# Mutating a minibinder against PhoU

Our target is the phosphate-specific transport system accessory protein PhoU homolog from Caulobacter vibrioides.

Target sequence: MTEHTVKSYGEELAHLTAEVTRMGGIAESQVADCIAAIARRDGPLAQAVVAGDERLDTLQSEIERKAFRLIALRQPMAVDLRHAVAALKISMSLERCGDMAKNIGKRALILTEADPMSALTRSIERMGKLVQGRLKDVLDAYTTSDLQRAIGVWSRDEEVDEHYNAIFRELLTYMMGDPRTINACTHLLFVAKNLERIGDHATNIAEIIHFELTGEELTSQRPKLDVLSQ

Starting binder: STEEEIVRTMLKQIAETLAEDDDWLDEEEADREEAKLRRRYAAMGFSPELIEEPLADLRAARAARRAQ

Predicted structure:
Amino acid sequence: MTEHTVKSYGEELAHLTAEVTRMGGIAESQVADCIAAIARRDGPLAQAVVAGDERLDTLQSEIERKAFRLIALRQPMAVDLRHAVAALKISMSLERCGDMAKNIGKRALILTEADPMSALTRSIERMGKLVQGRLKDVLDAYTTSDLQRAIGVWSRDEEVDEHYNAIFRELLTYMMGDPRTINACTHLLFVAKNLERIGDHATNIAEIIHFELTGEELTSQRPKLDVLSQ
Amino acid sequence: STEEEIVRTMLKQIAETLAEDDDWLDEEEADREEAKLRRRYAAMGFSPELIEEPLADLRAARAARRAQ
């Protein structure tokens, strides 16, 4: 069969994508809010982020159930199976992004009681905006089946690592210069680490989209870097 | 030295803080994160002894929690 044999089957696949997209919007909001809570030292916003993660857990469970039900009842092949598996895997990554935003929210609450570290907070906010943008781009790529946008996110994942490495060095310099700052700096390092992990999930989602659309894996190679090194 | 003691304290606290977040990582993910951290410490010029002690503590803490 060159097309789905039942219109409702194609609608089920489209609804699964729509649900993952809706979950993505919620995850993006949680990431944006945890960054804002850090930058503005906003305790109430941090509390809302921590509480809001439960909704992502619920949505992931619902998408998982629907994906497994679709696979069991429709026995999809080839591209349709990859679509159902992509929805499942992306929802798992989005739930983990929610957990990381919650972790950042918890540290934001602790940091509201510490002395401000404005330069480091600005560095974390810049990293957070980069990570937020990468998550948005990869989710837009999923929603529109945009292979080039997904590859673009995957190929430039080192930018997040560069920000993290710079923040890591800066925090160590503060801690070595004044041991009284070790507590606050390790909370900020924990925040930066969770942002890096959200960035890693954006890269993972890009890999999932690539496999969904082409049937081929993005391996450890980065074609742009290989071309430049030639 | 006093500087070395400060560094050891700092690295130990970083490891303990990161261990609080590792409960959800599977073993392969945890190994990749450890490798990244080792590379970052080495790039900062820390000796292998300073690097490996807190990483071993992190690994042991993770193993103990998974055994529960």
């Amino acid at each position: 069969m060159t097309e789905h044999t039942v219109k409702s089957y194609g609608e089920e696949l489209a609804h699964l994508t729509a649900e993952v997209t809706r979950m993505g919007g919620i995850a993006e909001s949680q990431v944006a809010d945890c960054i804002a809570a850090i930058a503005r030292r906003d305790g109430p916003l941090a509390q809302a982020v921590v509480a809001g993660d439960e909704r992502l857990d619920t949505l992931q469970s619902e998408i998982e159930r629907k994906a497994f039900r679709l696979i069991a009842l429709r026995q999809p092949m080839a591209v349709d199976l990859r679509h159902a598996v992509a929805a499942l895997k992306i929802s798992m990554s989005l739930e983990r992004c929610g957990d990381m935003a919650k972790n950042i929210g918890k540290r934001a609450l602790i940091l509201t009681e510490a002395d401000p570290m404005s330069a480091l907070t600005r560095s974390i906010e810049r990293m957070g905006k980069l990570v937020q943008g990468r998550l948005k781009d990869v989710l837009d790529a999923y929603t529109t089946s945009d292979l080039q946008r997904a590859i673009g996110v995957w190929s430039r994942d080192e930018e997040v690592d560069e920000h993290y490495n710079a923040i890591f060095r800066e925090l160590l310099t503060y801690m070595m210069g004044d041991p009284r700052t070790i507590n606050a700096c390790t909370h900020l390092l924990f925040v930066a680490k969770n942002l890096e992990r959200i960035g890693d999930h954006a890269t993972n989602i890009a890999e999932i989209i690539h496999f969904e659309l082409t049937g081929e894996e993005l391996t450890s190679q980065r074609p742009k870097l290989d071309v430049l090194s030639q | 030295s006093t500087e070395e003691e400060i560094v050891r304290t700092m690295l130990k606290q970083i490891a303990e803080t990161l261990a609080e977040d590792d409960d959800w990582l599977d073993e392969e993910e945890a190994d990749r994160e450890e490798a990244k951290l080792r590379r970052r410490y080495a790039a900062m010029g820390f000796s292998p002894e300073l690097i490996e002690e807190p990483l071993a503590d992190l690994r042991a803490a993770r193993a103990a929690r998974r055994a529960q």

All structures and outcomes here are computed predictions, untested by experiment.

## Leucine in place of Gln13, phenylalanine in place of Leu25

The starting binder is our template, the design to beat. Its Gln13 touches target Ile182 and Thr186 and hydrogen-bonds to Asn183, while its Leu25 grazes target Arg197.

We would expect this variant to bind about as tightly as the template. Leu13 rests on target Asn183 and Thr186, perhaps offsetting the lost hydrogen bond, and Phe25 finds no lasting partner. We keep neither.

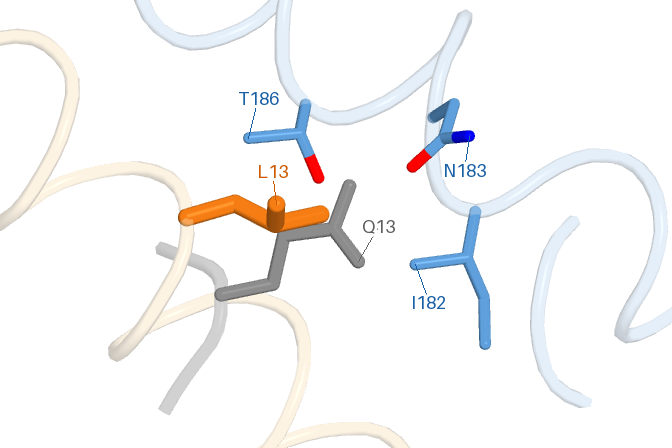
Leucine (orange) in place of Gln13 (gray), with target Ile182, Asn183 and Thr186 (blue). The close-ups each come from a single predicted structure, whose polar contacts are dashed; the text follows the consensus of the predictions, so the two can differ.

## Tyrosine in place of Ile6, tryptophan in place of Asp21

Ile6 touches target Pro179. Asp21 meets target Asn103 and Phe190 and forms a salt bridge with Arg197.

Against the template, predicted binding is judged worse. Tyr6 hydrogen-bonds to the backbone of target Met175, and Trp21 lies across target Met100, Lys193, Asn194 and Arg197. Either ring may be too bulky; both are dropped.

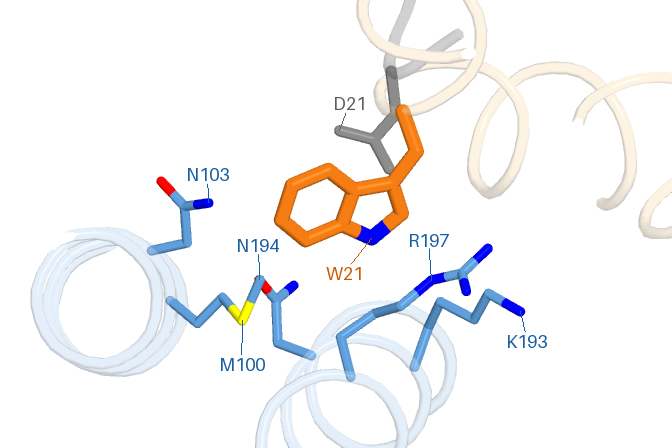
Tryptophan in place of Asp21, old binder overlaid on the new pose, with target Met100, Lys193 and Arg197.

## Phenylalanine in place of Met44

On the binder's second helix, Met44 lies against target Arg169 and Leu172.

Carrying phenylalanine, the binder forms a slightly stronger modelled interaction. The ring meets target Asn165, Phe168 and Arg169, where its rigid face may pack better than flexible methionine. This becomes the template.

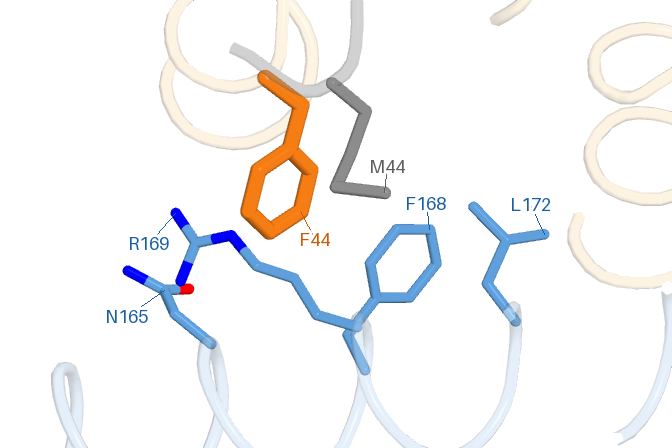
Phenylalanine in place of Met44, with target Phe168, Arg169 and Leu172.

## Asparagine in place of Glu33

Glu33, on the same helix, pairs with target Lys193 and touches Arg197, but sits near the target's negative Glu196 and Asp200.

The computed outcome is negative for binding. Asn33 only brushes target Lys193 and Arg197, and the binder shifts. Asparagine is probably too short, and glutamate stays.

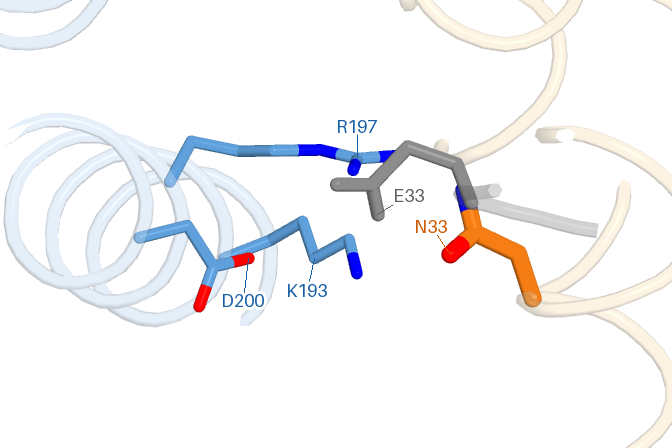
Asparagine in place of Glu33, with target Lys193, Arg197 and Asp200.

## Serine in place of Glu29

A turn away, Glu29 forms salt bridges with target Arg96 and Arg197.

We would expect weaker binding from this variant, so we keep the template. Losing the charge pairing is a plausible cause, but the binder's placement is too uncertain to tell.

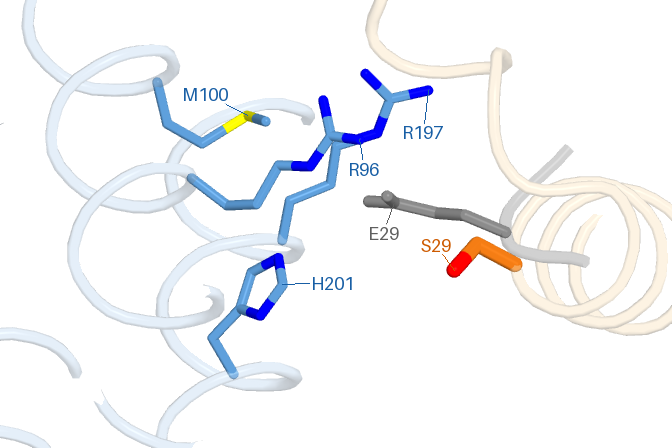
Serine in place of Glu29, with target Arg96 and Arg197.

## Methionine in place of Glu33

Let's return to Glu33 and its salt bridge to target Lys193.

With methionine, predicted binding is judged about equivalent, and the template stands. Met33 leans on target Arg197. Recall asparagine: on this patch of mixed charge, reach may matter more than being negative.

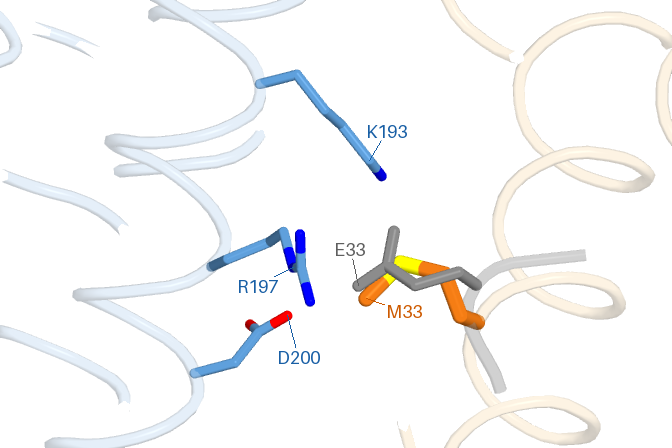
Methionine in place of Glu33, with target Lys193, Arg197 and Asp200.

## Phenylalanine in place of Ile14

Over on the first helix, Ile14 touches target Leu189.

With this mutation, the modelled interaction is stronger than the template's. Phe14 keeps that contact and adds target Phe190 and Lys193, probably burying more hydrophobic surface. We carry it forward.

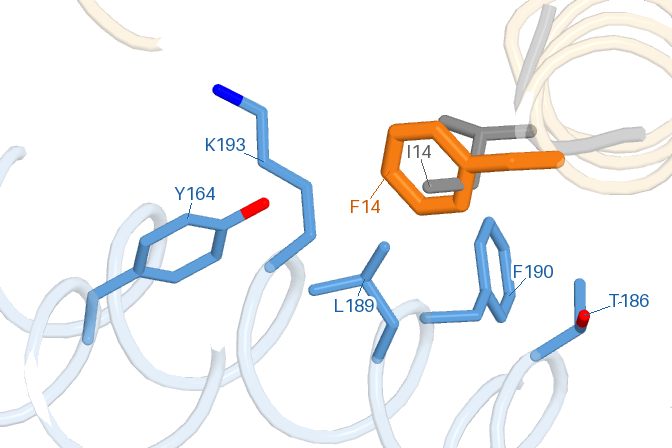
Phenylalanine in place of Ile14, with target Leu189, Phe190 and Lys193.

## Isoleucine in place of Met10

Met10 nestles among target Phe168, Met175 and Leu189.

This round computes as unfavorable for binding. Ile10 touches target Leu172, Met175 and Ile182, while binder Ile6 loses contacts. The branched side chain may fit poorly with the binder seated this way. The template is unchanged.

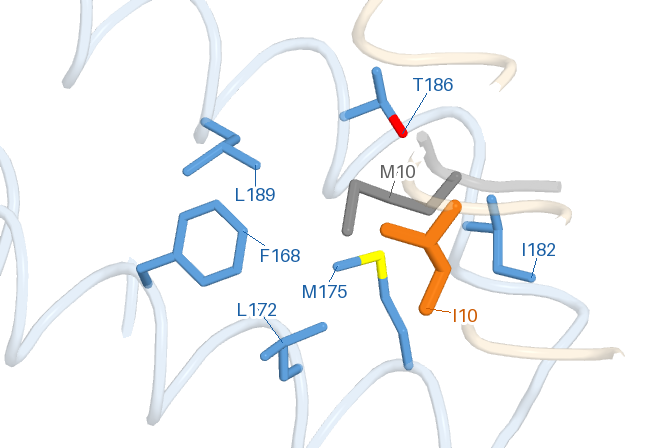
Isoleucine in place of Met10, with target Phe168, Met175 and Leu189.

## Tyrosine in place of Ile6

Ile6 now rests on target Met175, Met176 and Ile182.

One would expect this variant to bind more weakly than the template. Yet Tyr6 keeps those partners and adds target Pro179, so local contacts don't explain it. Salt bridges lost at binder Asp21 and Asp22 may contribute. Isoleucine stays.

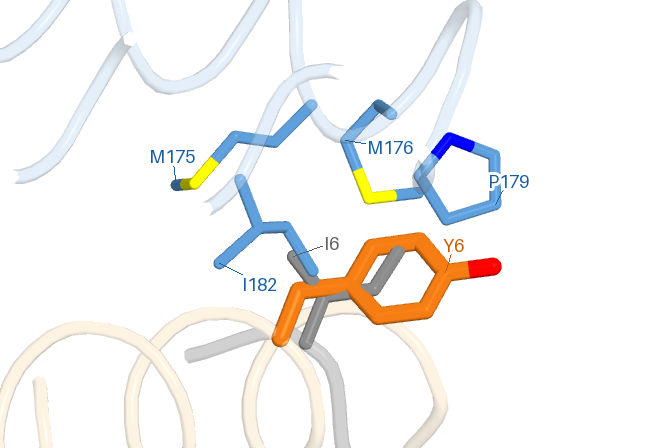
Tyrosine in place of Ile6, with target Met175, Met176, Pro179 and Ile182.

## Aspartate in place of Phe14

Phe14, remember, covers target Leu189, Phe190 and Lys193.

Predicted binding is judged far worse, and no reliable pose emerges. A small, charged group presumably pays heavily for leaving water to face a largely hydrophobic patch. We keep the ring.

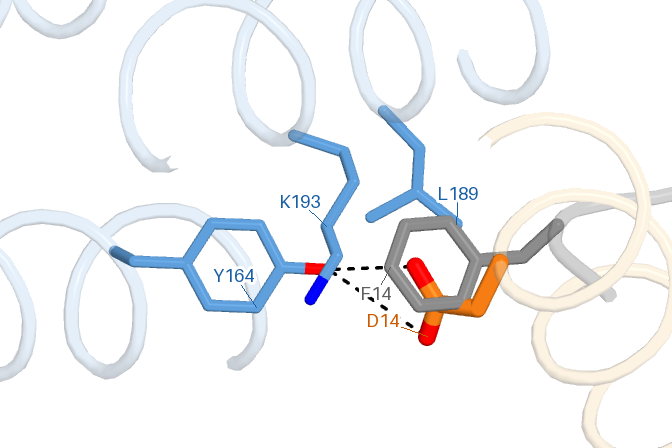
Aspartate in place of Phe14, old binder overlaid on the new pose, with target Tyr164, Leu189 and Lys193.

## Isoleucine in place of Met10, proline in place of Gln13

Met10 contacts target Phe168, Met175 and Leu189, while binder Gln13 hydrogen-bonds to target Thr186.

Carrying both mutations, the binder forms a far weaker modelled interaction. Ile10 meets target Met175 and Met176, and Pro13 hardly reaches the target. The drop exceeds that with isoleucine alone, implicating proline, which lacks the backbone hydrogen a helix needs. We discard the pair.

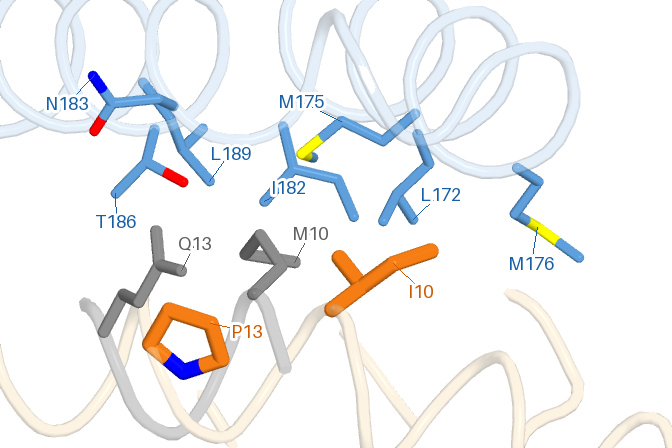
Isoleucine and proline in place of Met10 and Gln13, with target Met175, Ile182 and Thr186.

## Isoleucine in place of Met10, valine in place of Asp21

Met10 starts with those same partners. Asp21 pairs with target Arg107 and lies against Phe190.

The computed outcome is positive for binding. The binder shifts: Val21 sits on target Phe190 and Lys193, Ile10 on target Met175, Met176 and Ile182, and Phe14 gains target Phe168 and Leu172. Since isoleucine alone hurts this template, valine appears to make the difference, perhaps by giving target Phe190 a nonpolar neighbor. Valine alone is untested. Both enter the template.

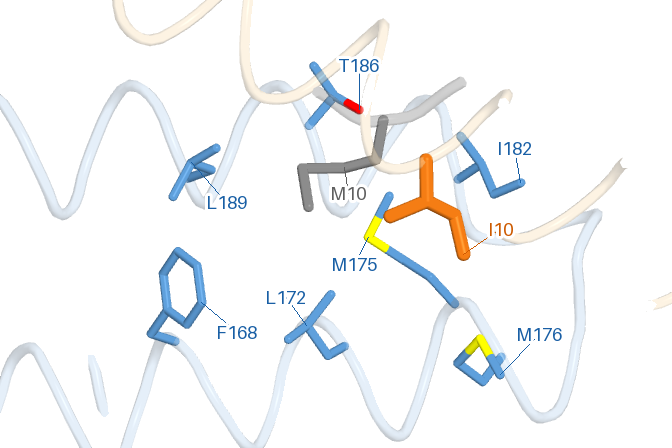
Isoleucine in place of Met10, with target Met175, Met176 and Ile182.

## Proline in place of Gln13

In this template, Gln13 merely skims target Ile182 and Thr186.

We would expect the variant to bind far more weakly. Pro13 holds no lasting contact, and the neighboring binder residues change partners as the pose moves. A distorted first helix is the likely cause, and we keep glutamine.

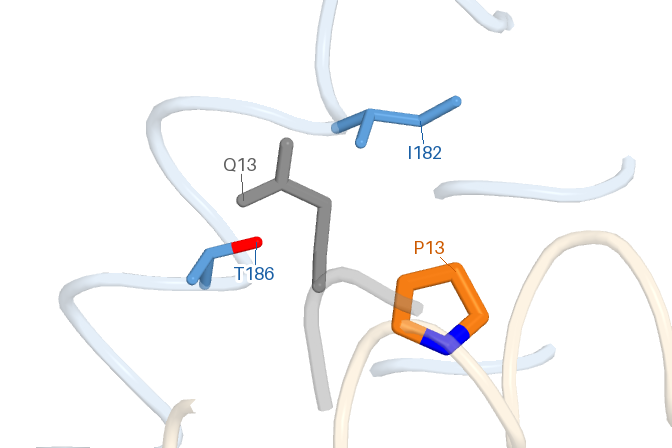
Proline in place of Gln13, with target Ile182 and Thr186.

## Methionine in place of Leu18, histidine in place of Trp24

Leu18 touches target Leu189 and Lys193. Trp24, in the binder's loop, covers target Met100.

Against the template, predicted binding is judged far worse. The binder moves, Met18 retains only target Lys193, and His24 has no steady partner. Lost hydrophobic packing at either position could be responsible, and neither mutation stays.

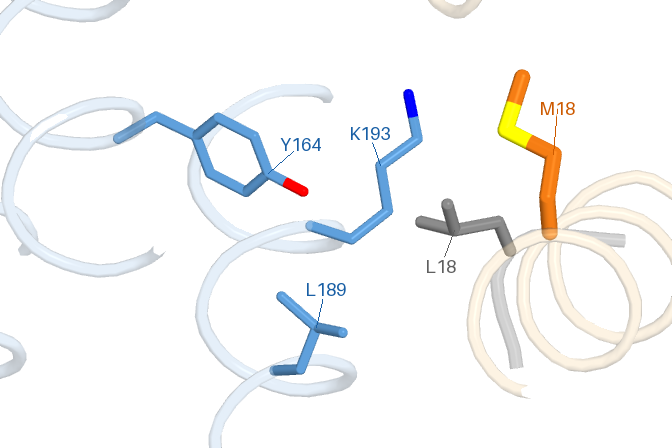
Methionine in place of Leu18, with target Tyr164, Leu189 and Lys193.

## Lysine in place of Ala43

Ala43, on the second helix, has no consistent contact with the target.

With lysine, the modelled interaction is weaker than the template's. Lys43 touches target Leu228 and hydrogen-bonds to its backbone, but binder Val7, Leu18 and Arg40 lose contacts. Engaging the target's tail may compromise the main interface. Alanine remains.

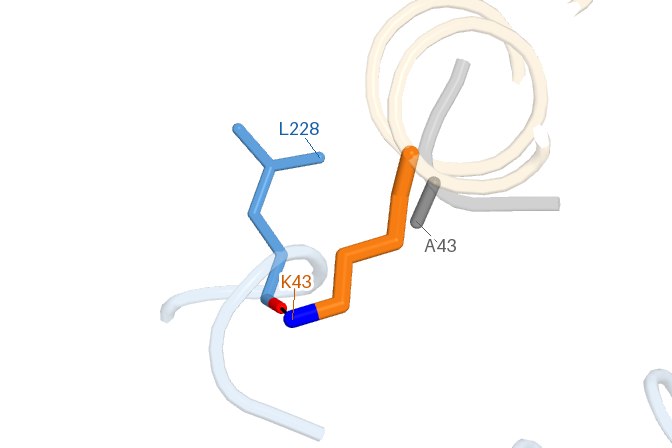
Lysine in place of Ala43, with target Leu228.

## Tryptophan in place of Phe14, threonine in place of Glu20

Phe14 now sits among target Phe168, Leu172, Met175 and Leu189. Binder Glu20 pairs with target Arg107 and touches Phe190.

This round computes as strongly negative for binding, leaving no trustworthy pose. Tryptophan may be too large, or the salt bridge may be missed; we can't separate them. The template stands.

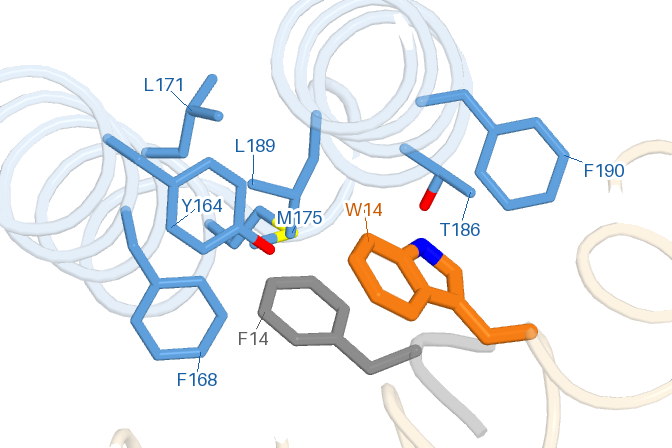
Tryptophan in place of Phe14, with target Phe168, Met175 and Leu189.

## What this target wants

Our best design carries isoleucine in place of Met10, valine in place of Asp21, and phenylalanine in place of both Ile14 and Met44. It is predicted to bind far better than the start, with moderate confidence in its interface.

Final binder: STEEEIVRTILKQFAETLAEVDDWLDEEEADREEAKLRRRYAAFGFSPELIEEPLADLRAARAARRAQ

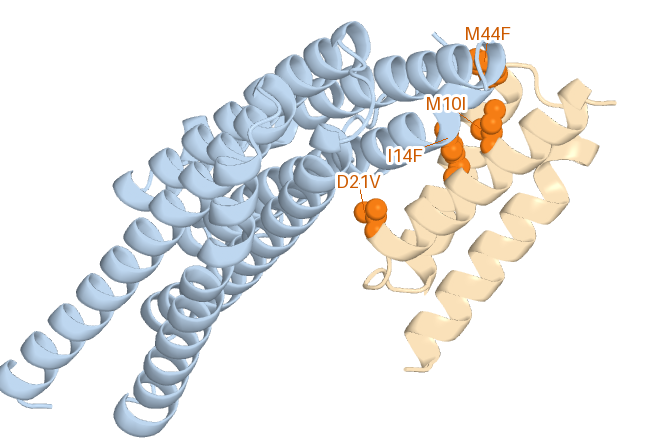
The final complex, target pale blue and binder pale orange, with mutated side chains as orange spheres.

The predictions favor a hydrophobic binder face against target Phe168, Leu172, Met175, Met176, Leu189 and Phe190. On the binder, that means phenylalanine at 14, more modestly phenylalanine at 44, and isoleucine at 10 when valine at 21 accompanies it. Around that core, they favor keeping Leu18 and Trp24, tested only together, along with glutamate at 29 and a long side chain at 33.

They argue against proline within the first helix, aspartate at 14, tyrosine at 6, lysine at 43, and tryptophan at 14 combined with threonine at 20. And as Tyr6 and Lys43 suggest, we should weigh any new contact against what the rest of the interface gives up.